# Editing a nanobody against a glutathione S-transferase

The starting design is a 118-residue nanobody that sets all three CDR loops against a glutathione S-transferase from the Terrabacteria group. Every structure and outcome here comes from computation, not measurement.

Target sequence: MIFVHAVLRTEWESAMLNGVYKGPTLETEGFIHCSPIHKIVPVANDNFQGVHGLILLCIEASKVKAEVRWEDLYNEGSEYPHIYGELNFDAVVKTVAFEPNVDGGFSLPPELAEMQ

Starting nanobody: EVQLVESGGGLVQPGRSLTLSCAASGFTFSTRDMGWYRQAPGKQRELVAAILARRLKYADSVKGRFTISRDNAKNSIYLQMNSLRPEDTALYYCARLNYLLGNTADVWGQGTQVTVSS

Predicted starting complex, target first:
Amino acid sequence: MIFVHAVLRTEWESAMLNGVYKGPTLETEGFIHCSPIHKIVPVANDNFQGVHGLILLCIEASKVKAEVRWEDLYNEGSEYPHIYGELNFDAVVKTVAFEPNVDGGFSLPPELAEMQ
Amino acid sequence: EVQLVESGGGLVQPGRSLTLSCAASGFTFSTRDMGWYRQAPGKQRELVAAILARRLKYADSVKGRFTISRDNAKNSIYLQMNSLRPEDTALYYCARLNYLLGNTADVWGQGTQVTVSS
């Protein structure tokens, strides 16, 4: 099963050089925010409008070493995967560019449609 | 058309209380993390309190005296400020936070002034 994590390309490149990925919220919230593929566009349109330089990490759930919890922390009626620890690199099976459209909104990259 | 509008600031004596309110519009409020910041004259803007998905955060200087809360039905957050001190004097800002950016603010209100003076 594949779920995704949006991150700035520069942050991901820095993590690869340093040998560990923690993401921007592991220390402050205790987990890495992730999304099922079918939710990433609504999430991005609500949270990342107009943000350039993003990639999606395509993560194989069975390869993640840290605890993955499926939670609905905002009580919106949908659960999201949260990684409670550092993300091991071998769980990332693909990275995909994730740029906004001209209007600042997002569309699902074609590469992800094939992973469902 | 995203807007954050603060209210409830004013002049108050040390030891007294105030409640700040922030009304939000133009976005899906219930799923966004929110915070209060303040900026004293000549100082940099600092985080006072944040309400995240599963935890509250407070600056050390306000722990035990200030309480952040939210009411999703009213699209609002609040800051209850008890035992106010002169050093709490500042312009207080409501902020919408973005977890992609490490819970840094992506939208600011115009601010409401709190002055604590004897």
């Amino acid at each position: 099963m594949i779920f995704v994590h949006a991150v700035l390309r520069t942050e991901w490149e820095s993590a690869m050089l340093n040998g560990v990925y923690k993401g921007p919220t592991l220390e402050t919230e205790g987990f890495i925010h992730c999304s099922p593929i079918h939710k990433i566009v609504p999430v991005a349109n609500d949270n990342f409008q107009g943000v350039h330089g993003l990639i999606l990490l395509c993560i194989e759930a069975s390869k993640v070493k840290a605890e993955v919890r499926w939670e609905d922390l905002y009580n919106e009626g949908s659960e999201y995967p949260h990684i409670y620890g550092e993300l091991n690199f071998d769980a990332v099976v693909k990275t995909v560019a994730f740029e906004p459209n001209v209007d600042g909104g997002f569309s699902l990259p074609p590469e992800l449609a094939e992973m469902q | 058309e995203v807007q954050l509008v603060e209210s409830g600031g004013g002049l108050v004596q040390p030891g007294r209380s105030l409640t700040l309110s922030c009304a939000a519009s133009g976005f899906t409020f219930s799923t966004r993390d929110m915070g209060w910041y303040r900026q004293a004259p000549g100082k940099q803007r600092e985080l006072v309190a944040a309400i995240l998905a599963r935890r509250l955060k407070y600056a050390d200087s306000v722990k035990g005296r200030f309480t952040i809360s939210r009411d999703n039905a009213k699209n609002s957050i609040y800051l209850q400020m008890n035992s106010l001190r002169p050093e709490d004097t500042a312009l207080y800002y409501c902020a919408r936070l973005n977890y992609l950016l490490g819970n840094t603010a992506d939208v600011w209100g115009q601010g409401t002034q709190v002055t604590v003076s004897s």

Numbering runs sequentially along each chain, not by an antibody scheme. In CDR1, T31 rests on target Y74 and E76, R32 hydrogen-bonds to target N47 and the D46 backbone, and D33 bonds to target Y74. In CDR2, R54 forms a salt bridge with target E71, while R55 reaches target T28 and E29. In CDR3, Y99 and L100 meet target F48, and N103 hydrogen-bonds to target T28 and E29.

Each variant is compared with the parent sequence, meaning the best design up to that point.

## 1. S30R in CDR1

Before S30R goes on the order sheet, is it predicted to hurt binding? No, it is predicted to help.

Binder S30 only grazes target Y74, whereas arginine lies against target E76. A longer, positive side chain plausibly suits this acidic loop residue, although no salt bridge appears. Elsewhere, binder R55 stops resting against target T28. S30R joins the parent sequence.

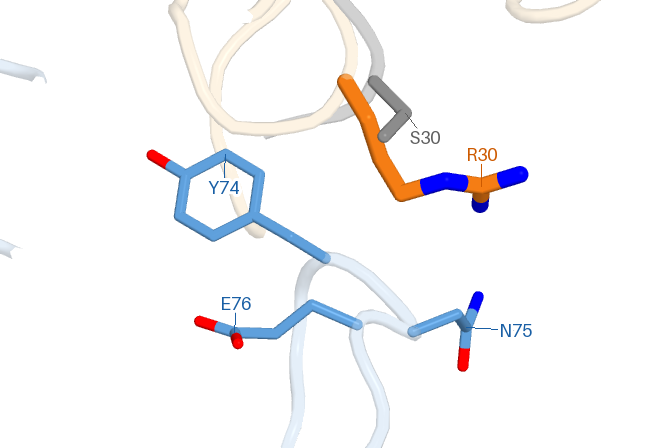
S30R beside target Y74, N75 and E76, with the old side chain gray, the new one orange and target residues blue. Throughout, dashed lines are the polar contacts of just the one model drawn; the text follows the consensus of the predictions, so the two can differ.

## 2. K57R in CDR2

Were the binder to carry K57R, how would it fare? Likely on par with the parent sequence.

Lysine and arginine both merely brush target T28. The edit keeps the positive charge at the fringe of the interface, where side-chain shape probably matters little. K57 stays.

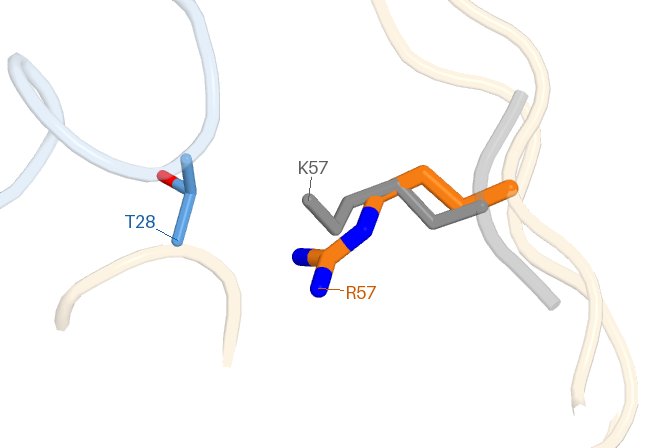
K57R beside target T28.

## 3. L101F in CDR3

If we introduce L101F, should we expect the binder to improve? Yes, a large improvement is expected.

Binder L101 has no lasting contact with the target, but phenylalanine settles against target L8 and V51. Its larger, flat ring seems to reach a hydrophobic patch that leucine misses. Binder R30 also gains a hydrogen bond to the backbone of target N75. L101F is carried forward with S30R.

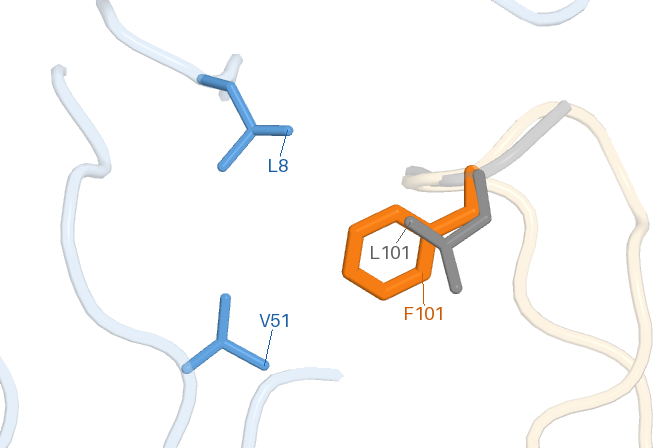
L101F with target L8 and V51.

## 4. Y99G in CDR3

Does the Y99G variant lose predicted affinity for the target? Yes, a great deal of it.

Binder Y99 lies against the rings of target H33 and F48. With glycine, the binder cannot be placed reliably, so its new contacts are unknown. Removing the side chain presumably sacrifices aromatic packing and may loosen the loop. The edit is dropped.

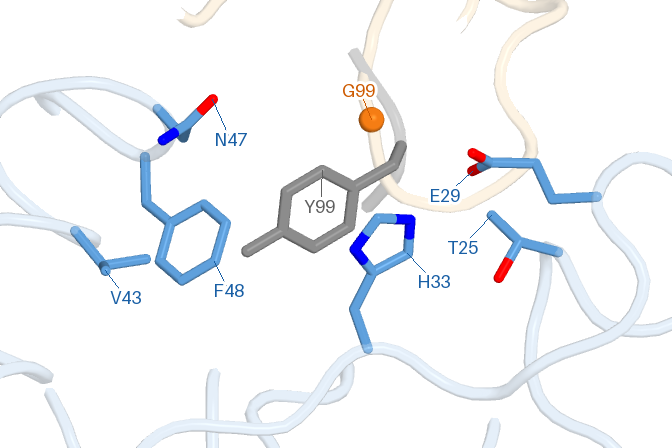
Y99G laid onto the parent's pose, with target residues including H33 and F48.

## 5. G102T in CDR3

Is the G102T variant better, worse or tied? Far worse, by prediction.

Binder G102 skims target P24, T25 and T28, and the threonine variant has no dependable pose. A branched side chain may crowd these neighbors, or the loop may need backbone angles that glycine adopts more easily. The parent sequence keeps G102.

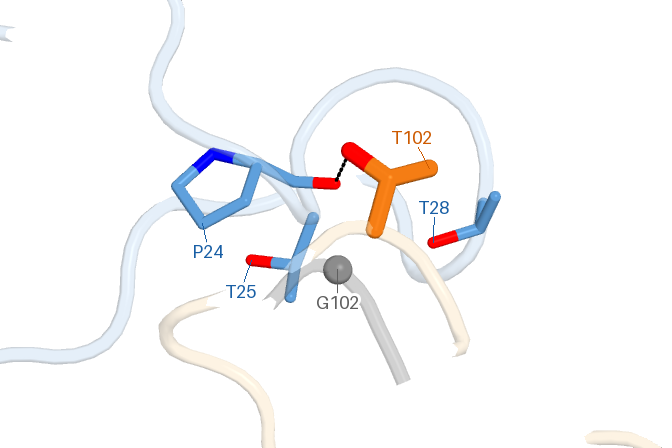
G102T near target P24, T25 and T28.

## 6. Y99P in CDR3

What is the verdict on Y99P: tighter, looser or the same predicted binding? Much looser in the model.

Tyrosine's packing against target H33 and F48 gives way to glancing contacts with target P24, T25, E29, H33 and N47. Binder L52 also loses target E29, and binder F101 loses target V51. Like glycine, proline apparently cannot fill the space of the aromatic ring. Y99 stays.

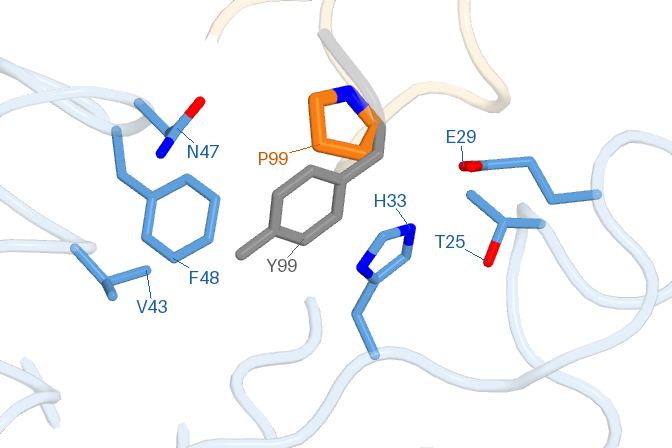
Y99P among target T25, E29, H33, V43, N47 and F48.

## 7. R55L in CDR2

Before we order R55L, should we expect it to hurt binding? No, it is predicted to be essentially neutral.

Binder R55 hydrogen-bonds to the backbone of target T28 and E29 and leans on the latter. Leucine cannot make those side-chain bonds but still leans on target E29, which suggests that the bonds add little net benefit. With no clear gain, the edit is not adopted.

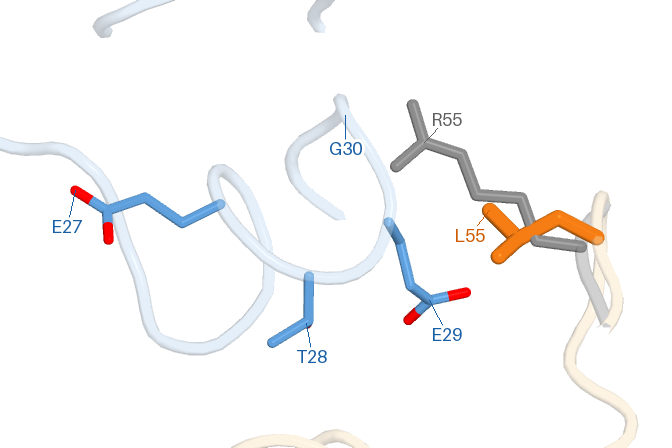
R55L alongside target E27, T28, E29 and G30.

## 8. T31V in CDR1

How would a binder carrying T31V fare against the target? Likely better than the parent sequence.

Threonine sits against target Y74 and E76, while valine sits against target D46 and E76. The two side chains are similar in shape, with a methyl replacing a hydroxyl. Since that hydroxyl shows no hydrogen bond to the target, a nonpolar group may be easier to bury here. T31V is carried forward with S30R/L101F.

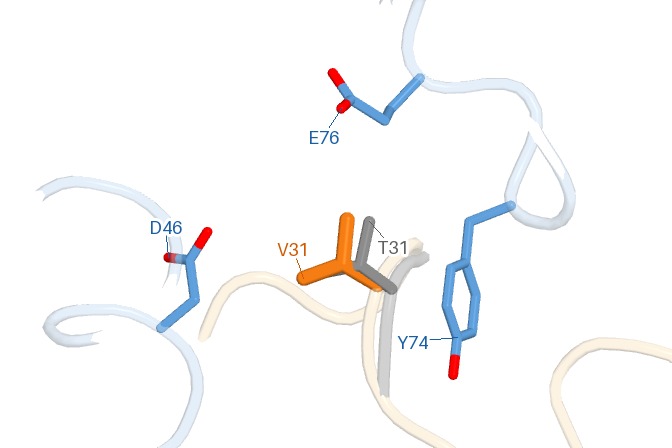
T31V with target D46, Y74 and E76.

## 9. N103G in CDR3

Should we expect an improvement from introducing N103G? No, expect a steep decline.

Binder N103 hydrogen-bonds to target T28 and E29 and presses against the latter, while glycine holds no stable contact. Binder Y99 picks up target T25, but binder R55 and L100 lose their packing against target E29 and V51, respectively. The asparagine amide probably anchors CDR3 to this short target helix. N103 is retained.

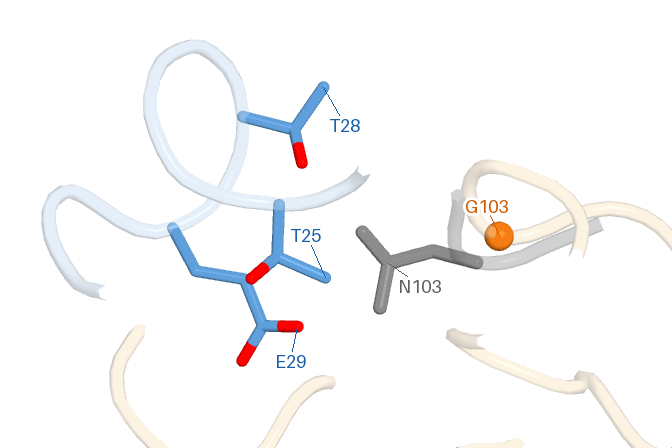
N103G near target T25, T28 and E29.

## 10. R32H in CDR1

Is the R32H variant predicted to lose affinity? Yes, the predicted loss is large.

Binder R32 hydrogen-bonds to the backbone of target D46, and both bonds to and rests on target N47. Histidine yields no trustworthy placement of the binder. Shorter and mostly uncharged, it probably cannot match arginine's reach as a hydrogen-bond donor to this helix. The edit is set aside.

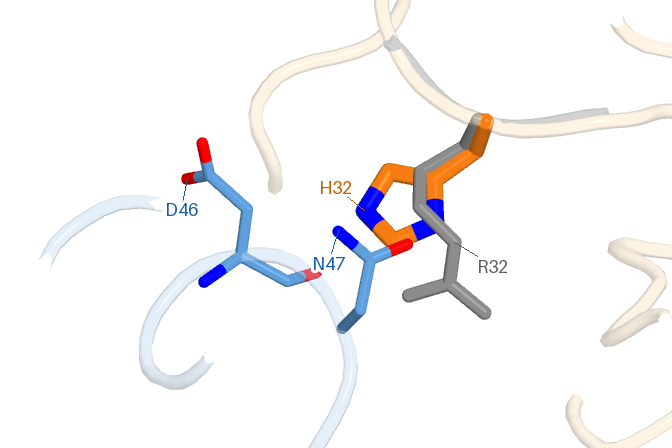
R32H laid onto the parent's pose, beside target D46 and N47.

## 11. K57R in CDR2

On a parent sequence now carrying S30R/T31V/L101F, does K57R count as better, worse or a tie? A predicted tie.

As before, either side chain makes only passing contact with target T28. The edits adopted in the meantime appear to give this position no new role, and lysine remains.

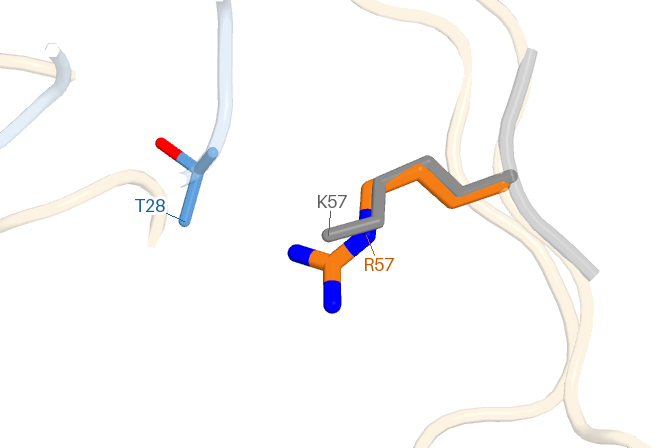
K57R next to target T28.

## 12. L100F in CDR3

Is modelled binding tighter, looser or the same with L100F? It is predicted to be far looser.

Binder L100 nestles among target F48, V51 and L54, whereas the phenylalanine variant finds no convincing pose. Both residues are hydrophobic, so shape is the likelier problem. The same substitution that reaches new surface at binder position 101 may overfill a space that leucine already fits. L100 stays.

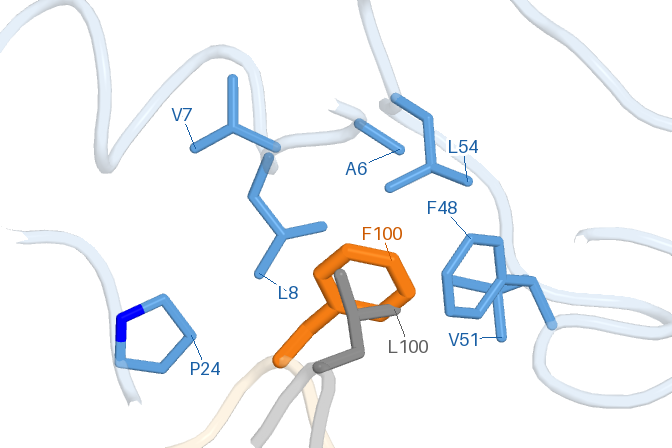
L100F among target residues including L8, F48, V51 and L54.

## 13. D33S in CDR1

Before D33S is ordered, does the model say it hurts binding? Yes, predicted binding suffers badly.

Binder D33 sits near the like charge of target E29, yet it hydrogen-bonds to and lies against target Y74. Serine removes the charge but scarcely reaches that tyrosine. Binder V31 shifts from target E76 to Y74, binder A53 trades packing against target L73 for a backbone hydrogen bond to target E29, and binder N103 loses its bond to target T28. Aspartate's hold on the tyrosine seems to outweigh any repulsion, and D33 is kept.

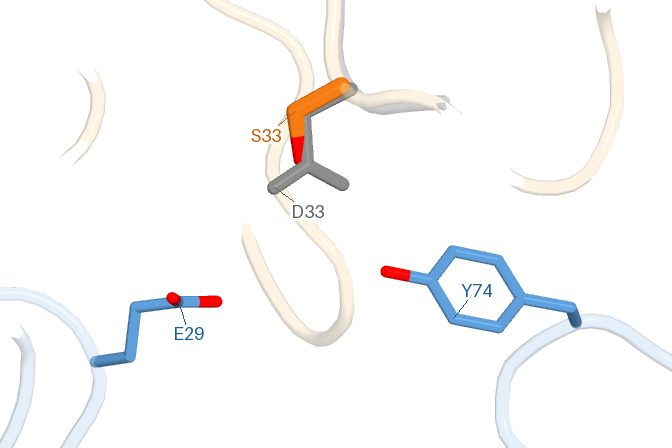
D33S with target E29 and Y74.

## 14. R30K in CDR1

Were the binder to carry R30K, how would it compare? Likely level with the parent sequence.

Lysine keeps arginine's contact with target E76 but loses the hydrogen bond to the target N75 backbone. Taken with S30R, this suggests that a long, positive side chain matters more than that particular bond. R30 remains.

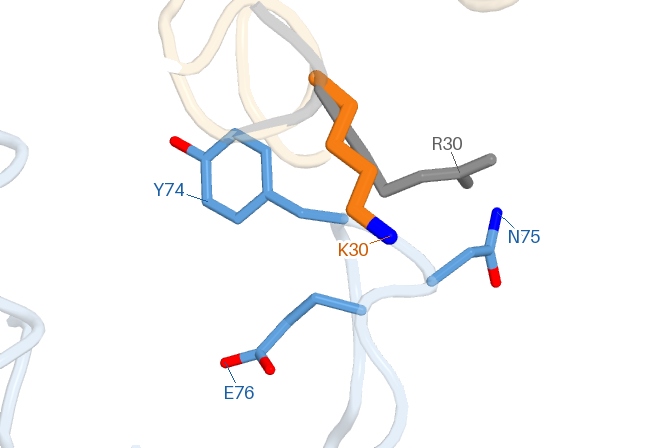
R30K beside target Y74, N75 and E76.

## 15. G102Y in CDR3

If we introduce G102Y, should the binder improve? No, a sharp decline is expected.

Binder G102 lightly touches target P24 and T28, and with tyrosine the binder's placement becomes uncertain. Threonine and tyrosine differ greatly yet both fare poorly, which points to a lack of room or a loop shape that depends on glycine. The edit is discarded.

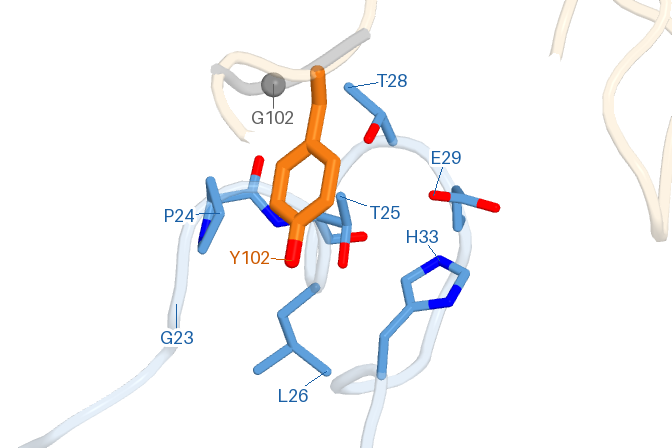
G102Y laid onto the parent's pose, with target residues including P24, T25 and T28.

## 16. D33W in CDR1

Does the D33W variant give up computed affinity? Yes, it is predicted to fall a long way.

Tryptophan replaces the aspartate that bonds to target Y74, and no reliable complex emerges. Its bulk may clash, but small serine also does poorly, so the shared cause is more plausibly the missing carboxylate. D33 stays.

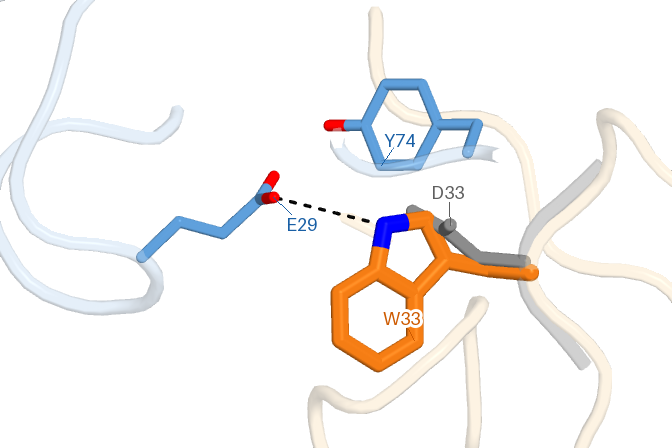
D33W near target E29 and Y74.

## Which design comes out best?

The best design carries S30R/T31V/L101F. It is predicted to be far better than the start, and its interface is modelled with confidence.

Final nanobody: EVQLVESGGGLVQPGRSLTLSCAASGFTFRVRDMGWYRQAPGKQRELVAAILARRLKYADSVKGRFTISRDNAKNSIYLQMNSLRPEDTALYYCARLNYLFGNTADVWGQGTQVTVSS

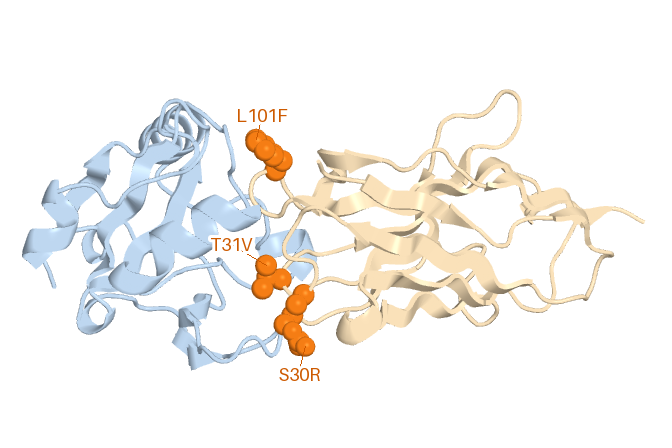
The final complex, with the target pale blue, the binder pale orange and side chains that differ from the start as orange spheres.

## What does this target want from a binder?

The predictions favor a closely fitted, largely hydrophobic CDR3: an aromatic ring at 99 against target H33 and F48, leucine at 100 among target F48, V51 and L54, and phenylalanine at 101 against target L8 and V51. Next to these, they favor glycine at 102 and an amide at 103 that bonds to target T28 and E29.

In CDR1, they favor arginine or lysine at 30 beside target E76, valine at 31, arginine at 32 for target D46 and N47, and aspartate at 33 for target Y74. In CDR2, binder R54 keeps its salt bridge to target E71, though no variant tests it, while positions 55 and 57 tolerate the edits tried.

The predictions argue against removing the aromatic ring at binder position 99 or the amide at 103, enlarging 100 or 102, and shortening 32 to histidine. They also caution against replacing binder D33 merely because a like charge sits nearby.